Q: How does the starting nanobody sit on its target, a thioredoxin family protein from Bacillaceae?

Starting design: QVQLQESGGGLVQAGGSLRLSCAASGGTISNYDFGWFRQAPGKEREFVAASLAKIDFTYYADSVRGRFTISRDNAKNTVYLEMNSLKPEDTAVYYCAALHAGGPFSFRPSAYDFWGQGTQVTVSS

Target: MKQQLSYLILTSFLLTSGCWATEAVTNYPFENEEEQIITVLFSNNHTIQNESSFYDALLEFQQLYPDYDLPLTIVYEDERDIIQYFEITEFPTLLVIDGQTVELRIEGHHGKEDILNKLNSIVPQQM

Computed backbone of the complex, before any changes:
């Protein structure tokens, strides 16, 4: 029978890789109801004034759709577990979440009209 | 629970200034997000300005941006709305409203748990 080689190399590689792996958050972090839609704005506090286009778009959206409630939760950059769960890599980032499914993701700086157009796309419309 | 009382309304000529006060009792303003709303006759209550407690952020409706300033005085447990360059279309009853900080923020009046009684602002042409 032929002996197999190099198990020490594979074992060492797996151990070092395991030591450096980033642990992902596996639990959905919000307490919204299964059929509830929520809006989450990820903010780093230092760019809050640069986020005004998101607030302007959300305000106009709520005026256009008075029966369509989108409560806004603001998540700050120190909420690292939530940031990791949603894989947030830039600020600001806006998510619209239906139940536990991300329906809309807007990453980085955007103009108000662009954000509003994206928000309008999630309003229940039959094709 | 926090109770809110507005004051400082009145009659002012166009181009004039007023400062509204929202005195809080039964709670500390640093624990609340604040909004100012206004309601003109025959119109729905509309958002004017907000101050968030956890981040040093203020936001203004476009119609008042650059003319109105929301601020806080923690020592007096009071929130202010400074209104400059007033126009006849600013005529309304102004309401101070609050909700616990750290929860959802909203521009909708229905999201706010605590309300003042309102103060009348009348801007003559």
């Amino acid at each position: 029978m032929k002996q197999q080689l190099s198990y020490l190399i594979l074992t060492s590689f797996l151990l070092t890789s395991g030591c450096w792996a980033t642990e992902a958050v596996t639990n959905y972090p919000f307490e919204n109801e299964e059929e509830q839609i929520i809006t989450v704005l990820f903010s780093n506090n230092h760019t809050i004034q640069n986020e005004s286009s998101f607030y302007d778009a959300l305000l106009e959206f709520q005026q256009l759709y008075p029966d369509y409630d989108l409560p806004l939760t603001i998540v700050y950059e120190d909420e690292r577990d939530i940031i990791q769960y949603f894989e947030i890599t830039e600020f600001p980032t806006l998510l619209v979440i239906d139940g536990q499914t991300v329906e809309l993701r807007i990453e980085g700086h955007h103009g108000k009209e662009d954000i509003l157009n994206k928000l309008n796309s999630i309003v229940p419309q039959q094709m | 629970q926090v109770q809110l009382q507005e004051s400082g309304g009145g009659l002012v000529q166009a181009g004039g200034s007023l400062r509204l006060s929202c005195a809080a009792s039964g709670g500390t303003i640093s624990n609340y997000d604040f909004g100012w709303f206004r309601q003109a006759p025959g119109k729905e209550r509309e958002f004017v300005a907000a101050s968030l407690a956890k981040i040093d952020f203020t936001y203004y409706a476009d119609s008042v941006r650059g003319r109105f300033t929301i601020s806080r005085d923690n020592a007096k447990n009071t929130v202010y709305l400074e209104m400059n360059s007033l126009k006849p279309e600013d005529t309304a009853v102004y309401y101070c409203a609050a909700l616990h900080a750290g929860g959802p923020f909203s521009f909708r009046p229905s999201a706010y748990d605590f309300w003042g009684q309102g103060t009348q602002v009348t801007v003559s042409s």

A: All structures and outcomes here are computed, not measured. Numbering runs sequentially along each chain. In CDR2, the binder's Ile55, Phe57 and Tyr59 cover target Tyr76, Ile48 and a helix bearing Tyr55, Asp56 and Leu59. From the framework, Phe47 touches target Leu59 and Arg65 forms a salt bridge with Asp56. CDR3 reaches across the helix to a target loop and the strand at Leu72.

Q: What does F105L do in the binder's CDR3?

A: Phe105 makes a backbone-to-backbone hydrogen bond with target Leu72. Leucine is expected to hurt. The bond survives, so the contacts don't explain the loss.

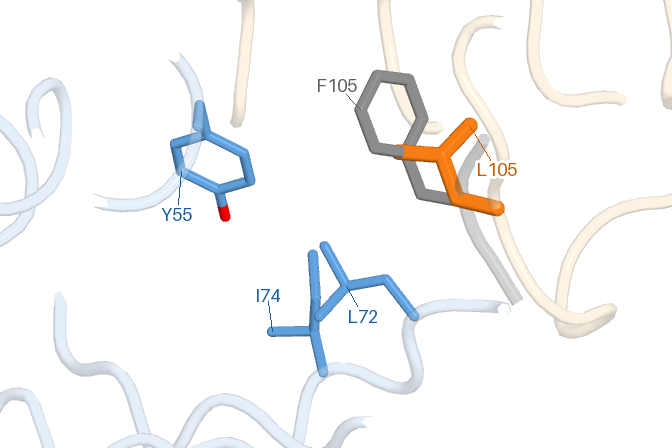
F105L is shown with the old side chain in gray, the new one in orange, and target Tyr55, Leu72 and Ile74 in blue. Dashes in these pictures mark polar contacts in a single prediction; the text goes by what most predictions agree on, which may be fewer bonds.

Q: And Y59W in CDR2?

A: Tyr59 rests against target Tyr55, Asp56 and Leu59, hydrogen bonding to both the backbone and side chain of Asp56. This variant is expected to be a weaker binder. Tryptophan reaches target Ser52 but gives up Leu59 and the backbone bond, which suggests that tyrosine's hydroxyl is better placed.

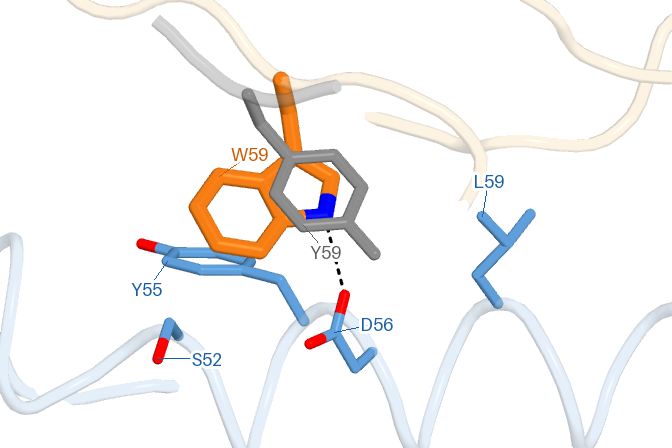
Y59W appears beside target Ser52, Tyr55, Asp56 and Leu59.

Q: What about F57Y nearby?

A: Phe57 lies against target Ile48 and Tyr55. The substitution is expected to help, and this variant becomes the current lead. The ring keeps the same partners; its added hydroxyl may suit the polar surroundings, though no new bond shows this.

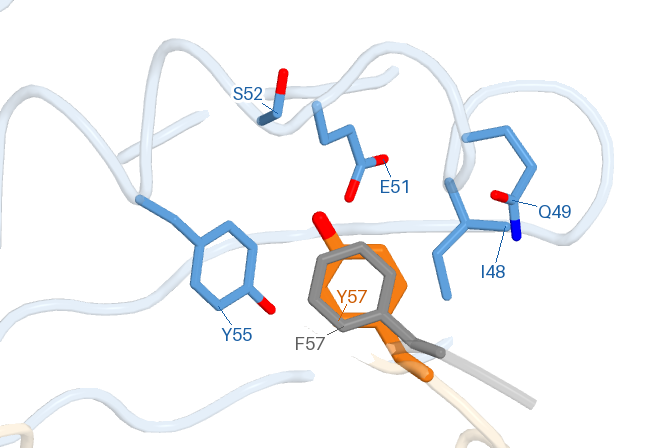
F57Y is drawn with target Ile48, Gln49, Ser52 and Tyr55.

Q: How do I55E, Y57K and Y59R fare together?

A: In the current lead, Ile55 touches target Ile48, Ile74 and Tyr76, while the two tyrosines cover Ile48, Tyr55 and Asp56. The combination is expected to hurt badly. No reliable pose emerges. Charged side chains probably suit this largely hydrophobic patch poorly, but no single substitution can be blamed.

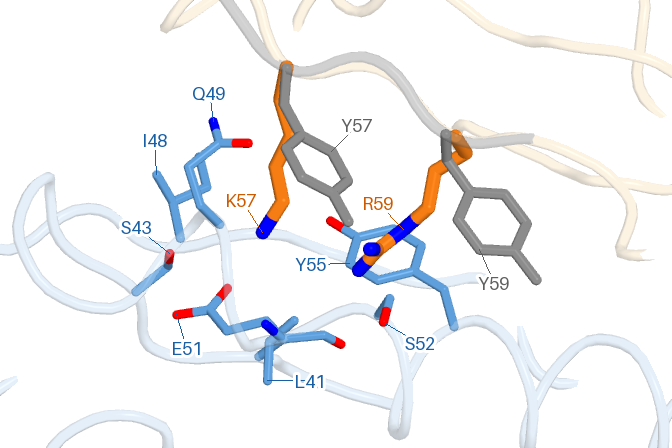
Y59R and Y57K are laid onto the earlier design's pose, near target Ile48, Ser52 and Tyr55.

Q: What of Y57F with F107L and R108L?

A: Tyr57 meets target Ile48 and Tyr55. In CDR3, Phe107 nestles against target Tyr55, Leu58 and Leu59, while Arg108 hydrogen bonds to Gln62 and the Pro66 backbone and pairs with Asp69. This is expected to be a far weaker binder. Its placement is uncertain, so the contacts cannot say which change matters.

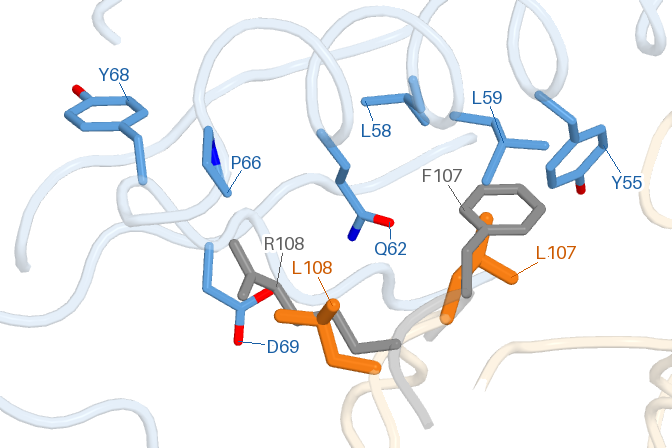
R108L and F107L are shown with target Tyr55, Leu58, Leu59, Gln62 and Asp69.

Q: What happens with I55V?

A: Ile55 spans target Ile48, Ile74 and Tyr76. Shortening it in the current lead is expected to hurt greatly. Valine loses Ile48, and binder Tyr59 stops packing against target Asp56, although the backbone of binder Phe107 gains a bond to Gln62. With the loop as it stands, valine may not reach across the patch.

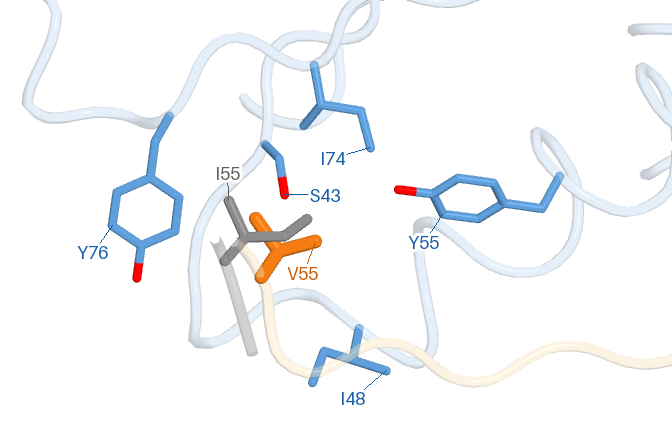
I55V appears with target Ile48, Ile74 and Tyr76.

Q: And F107Y?

A: Phe107 sits on the target helix at Tyr55, Leu58 and Leu59. A much weaker binder is expected. Tyrosine instead touches target Leu59, Gln62 and Gln63, and the nanobody shifts, gaining some CDR2 contacts but loosening Tyr59's hold. The hydroxyl is probably unwelcome in the hydrophobic site.

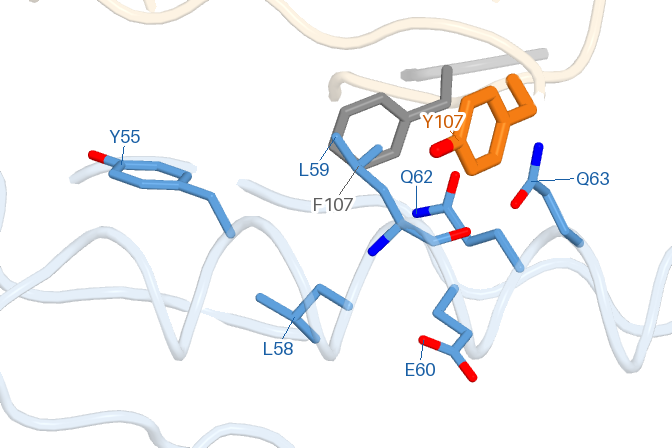
F107Y is drawn among target Tyr55, Leu58, Leu59, Gln62 and Gln63.

Q: How about Y57T, P104R and R108N?

A: Tyr57 covers target Ile48 and Tyr55, Pro104 in CDR3 touches Pro71, and Arg108 engages Gln62, Pro66 and Asp69. Together these substitutions are expected to hurt severely. The variant cannot be placed with confidence. Losing the packing of two rings could contribute, but the effects aren't separable.

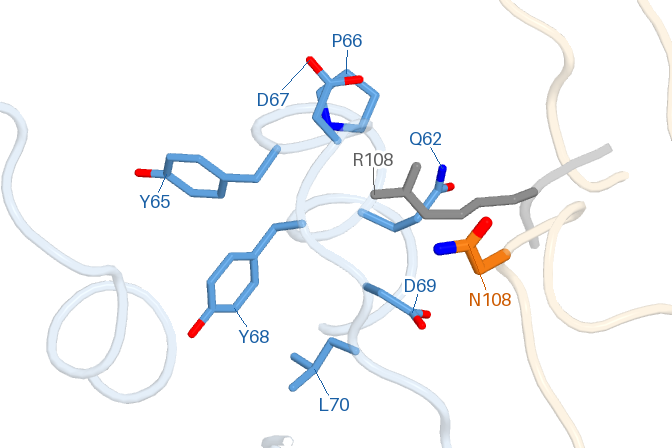
R108N is shown near target Gln62, Pro66 and Asp69.

Q: What does F107I give?

A: It removes the ring that contacts target Tyr55, Leu58 and Leu59. The result is expected to be a far weaker binder. Like tyrosine, isoleucine ends up against target Leu59, Gln62 and Gln63 in a shifted pose. The site seems to favor a side chain that is both flat and nonpolar.

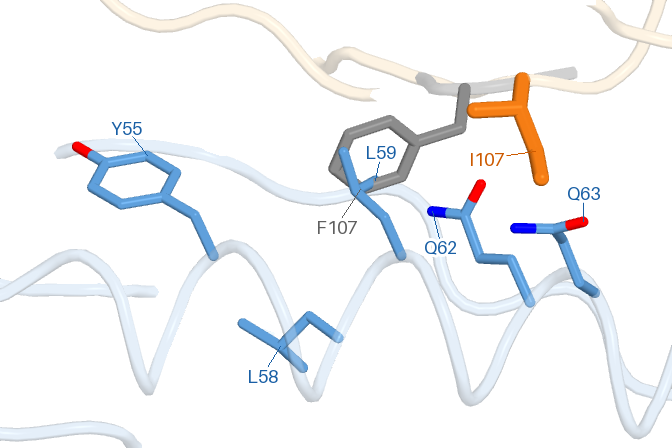
F107I appears beside target Tyr55, Leu58, Leu59, Gln62 and Gln63.

Q: And P104M?

A: Binder Pro104 leans on target Pro71. Methionine is expected to hurt considerably. It keeps Pro71 and adds target Ile38, but binder Ile55 and Tyr59 lose their packing with Ile74 and Asp56, respectively. Proline's rigidity may hold CDR3 in a shape that seats the whole interface.

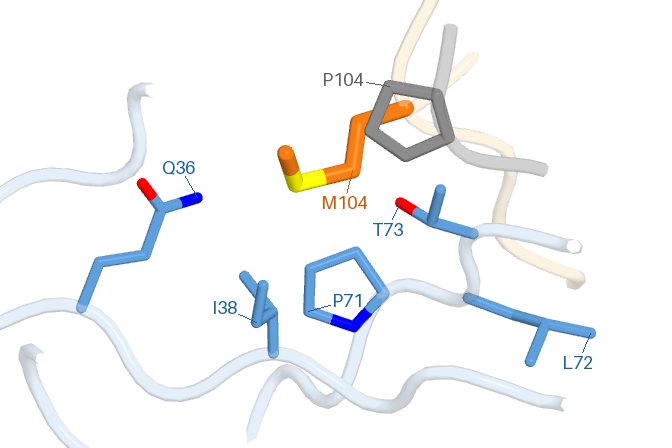
P104M is drawn with target Ile38, Pro71 and Leu72.

Q: What about F105I?

A: Phe105 pairs its backbone with that of target Leu72. This variant is expected to be a much weaker binder. Isoleucine keeps the bond and touches target Ile74, but the pose moves: binder Tyr57 leaves Ile48, and Tyr59 loses its hydrogen bonds to Asp56. Since leucine also falls short, the ring may help position the loop.

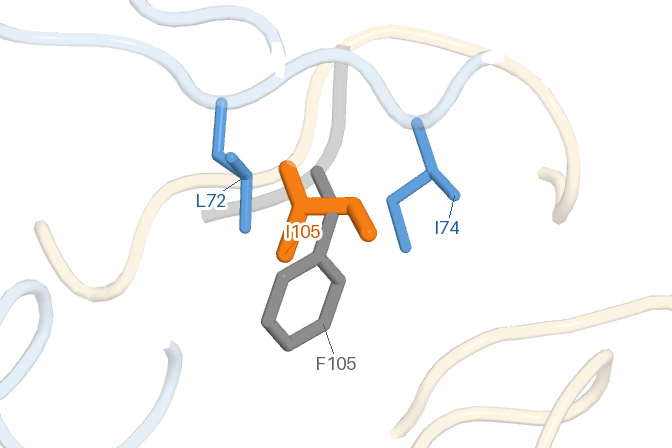
F105I is shown next to target Leu72 and Ile74.

Q: How does L52I in CDR2 fare?

A: Leu52 only grazes target Tyr55 and Ile74. Isoleucine is expected to help, and it joins F57Y in the current lead. It settles against both residues, and binder Lys54 gains a hydrogen bond to the Ile74 backbone. Branching closer to the main chain probably fills this space better.

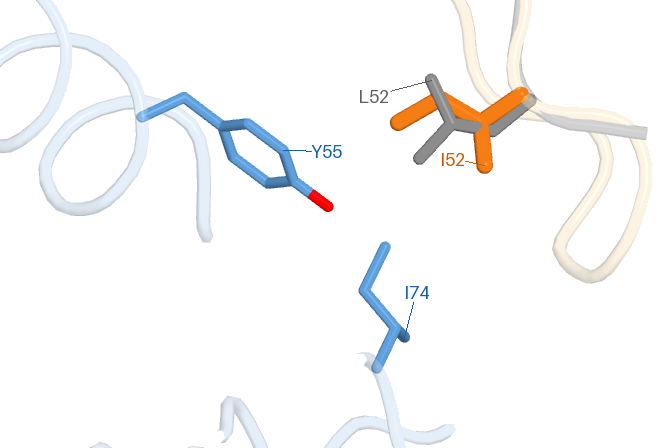
L52I appears with target Tyr55 and Ile74.

Q: What comes of combining I55L, F105M and R108Y?

A: Ile55 contacts target Ile48, Ile74 and Tyr76, Phe105 bonds to Leu72, and Arg108 meets Gln62, Pro66 and Asp69. The set is expected to hurt a great deal. Leu55 loses target Ile74, Met105 trades the backbone bond for contact with Tyr55, and Tyr108 touches Gln62 and Asp69 without a salt bridge. Binder Lys54 also changes partners, and binder Asp62 approaches the like-charged target Asp56. Any of these could contribute.

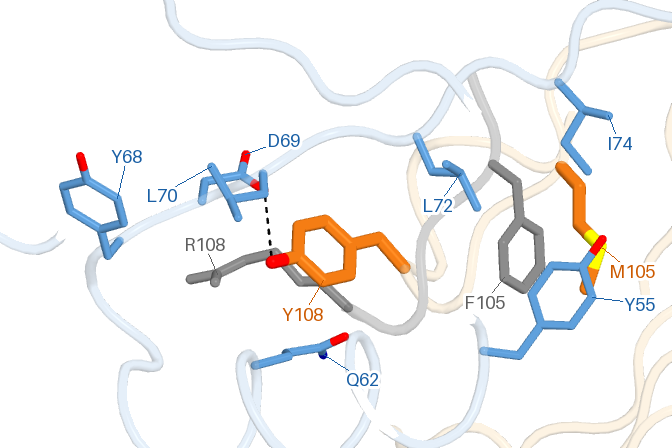
R108Y and F105M are drawn with target Tyr55, Gln62, Asp69 and Leu72.

Q: And F34M, A53V and I55V together?

A: Phe34 in CDR1 and Ala53 in CDR2 make no lasting contact with the target, while Ile55 touches Ile48, Ile74 and Tyr76. This variant is expected to be a stronger binder and becomes the current lead. Met34 and Val53 likewise lack steady contacts, but Val55 now keeps all of isoleucine's partners, including Ile48. Its companions, or the earlier L52I, may position the loop so that valine reaches, though none can be credited alone.

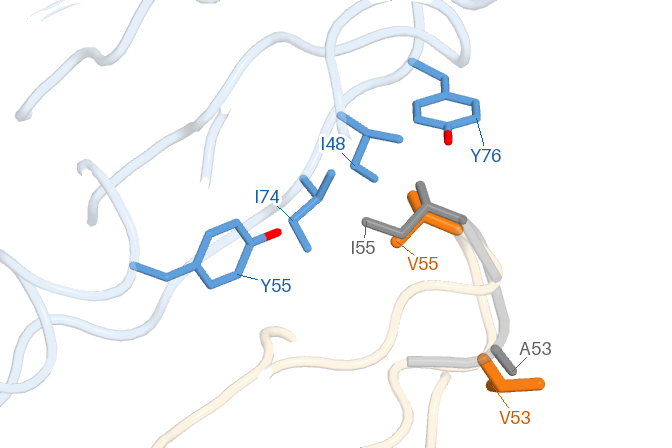
I55V and A53V are shown with target Ile48, Tyr55, Ile74 and Tyr76.

Q: What does R108G do?

A: Arg108 lies along target Gln62 and Asp69, bonds to the Pro66 and Tyr68 backbones, and forms a salt bridge with Asp69. Binding is expected to stay about the same, so the current lead keeps arginine. Glycine merely brushes Gln62, and binder Ile52 loses target Tyr55. However, binder Ser106 now bonds to Asp69 and Phe107 touches Gln62, which may compensate. Exposed polar contacts also often yield little because water competes for them.

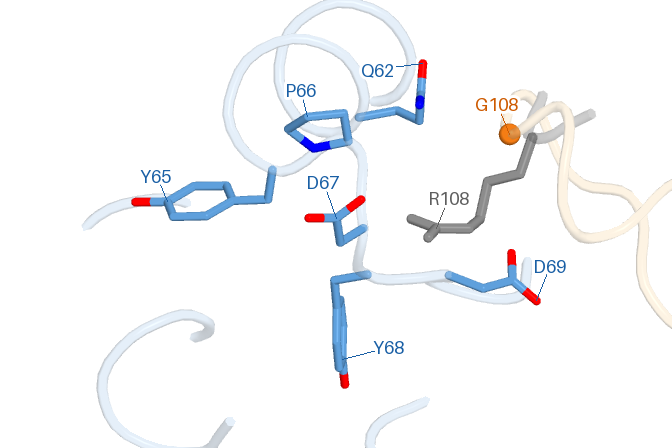
R108G appears near target Gln62, Pro66, Tyr68 and Asp69.

Q: Which design comes out best overall?

A: The one carrying F34M, L52I, A53V, I55V and F57Y. It is expected to be a far stronger binder than the start, and its interface is predicted with confidence.

Its sequence: QVQLQESGGGLVQAGGSLRLSCAASGGTISNYDMGWFRQAPGKEREFVAASIVKVDYTYYADSVRGRFTISRDNAKNTVYLEMNSLKPEDTAVYYCAALHAGGPFSFRPSAYDFWGQGTQVTVSS

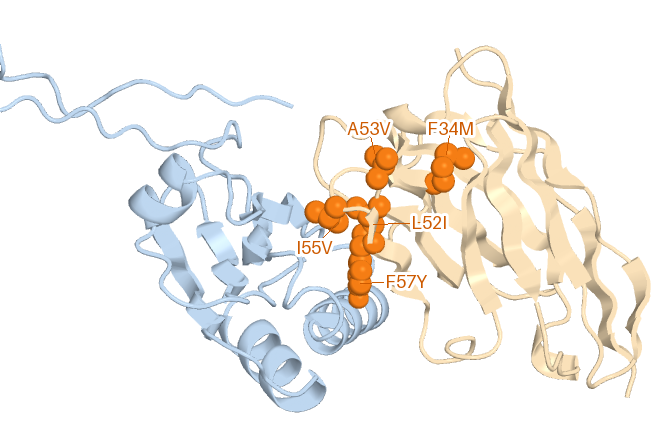
The whole final complex shows the target in pale blue and the binder in pale orange, with side chains that differ from the start as orange spheres.

Q: What does this target want from a binder?

A: The predictions favor closely fitted hydrophobic cover over target Ile48, Tyr55, Ile74 and Tyr76. On the binder, that means isoleucine at 52, tyrosine at 57 and a branched nonpolar residue at 55, where valine is favored only alongside the other substitutions. Binder Tyr59 supplies hydrogen bonds to target Asp56, and Phe107 lays a plain aromatic ring on the helix. Pro104 and Phe105 are best kept where CDR3 meets the target strand. Framework Phe47 and Arg65 retain their contacts but are untested, while Arg108 appears dispensable despite its many bonds.

The predictions disfavor charging binder positions 55, 57 and 59 together, tryptophan at 59, methionine at 104, leucine or isoleucine at 105, and tyrosine or isoleucine at 107. Above all, they favor a closer fit within the existing pose over new contacts that displace it.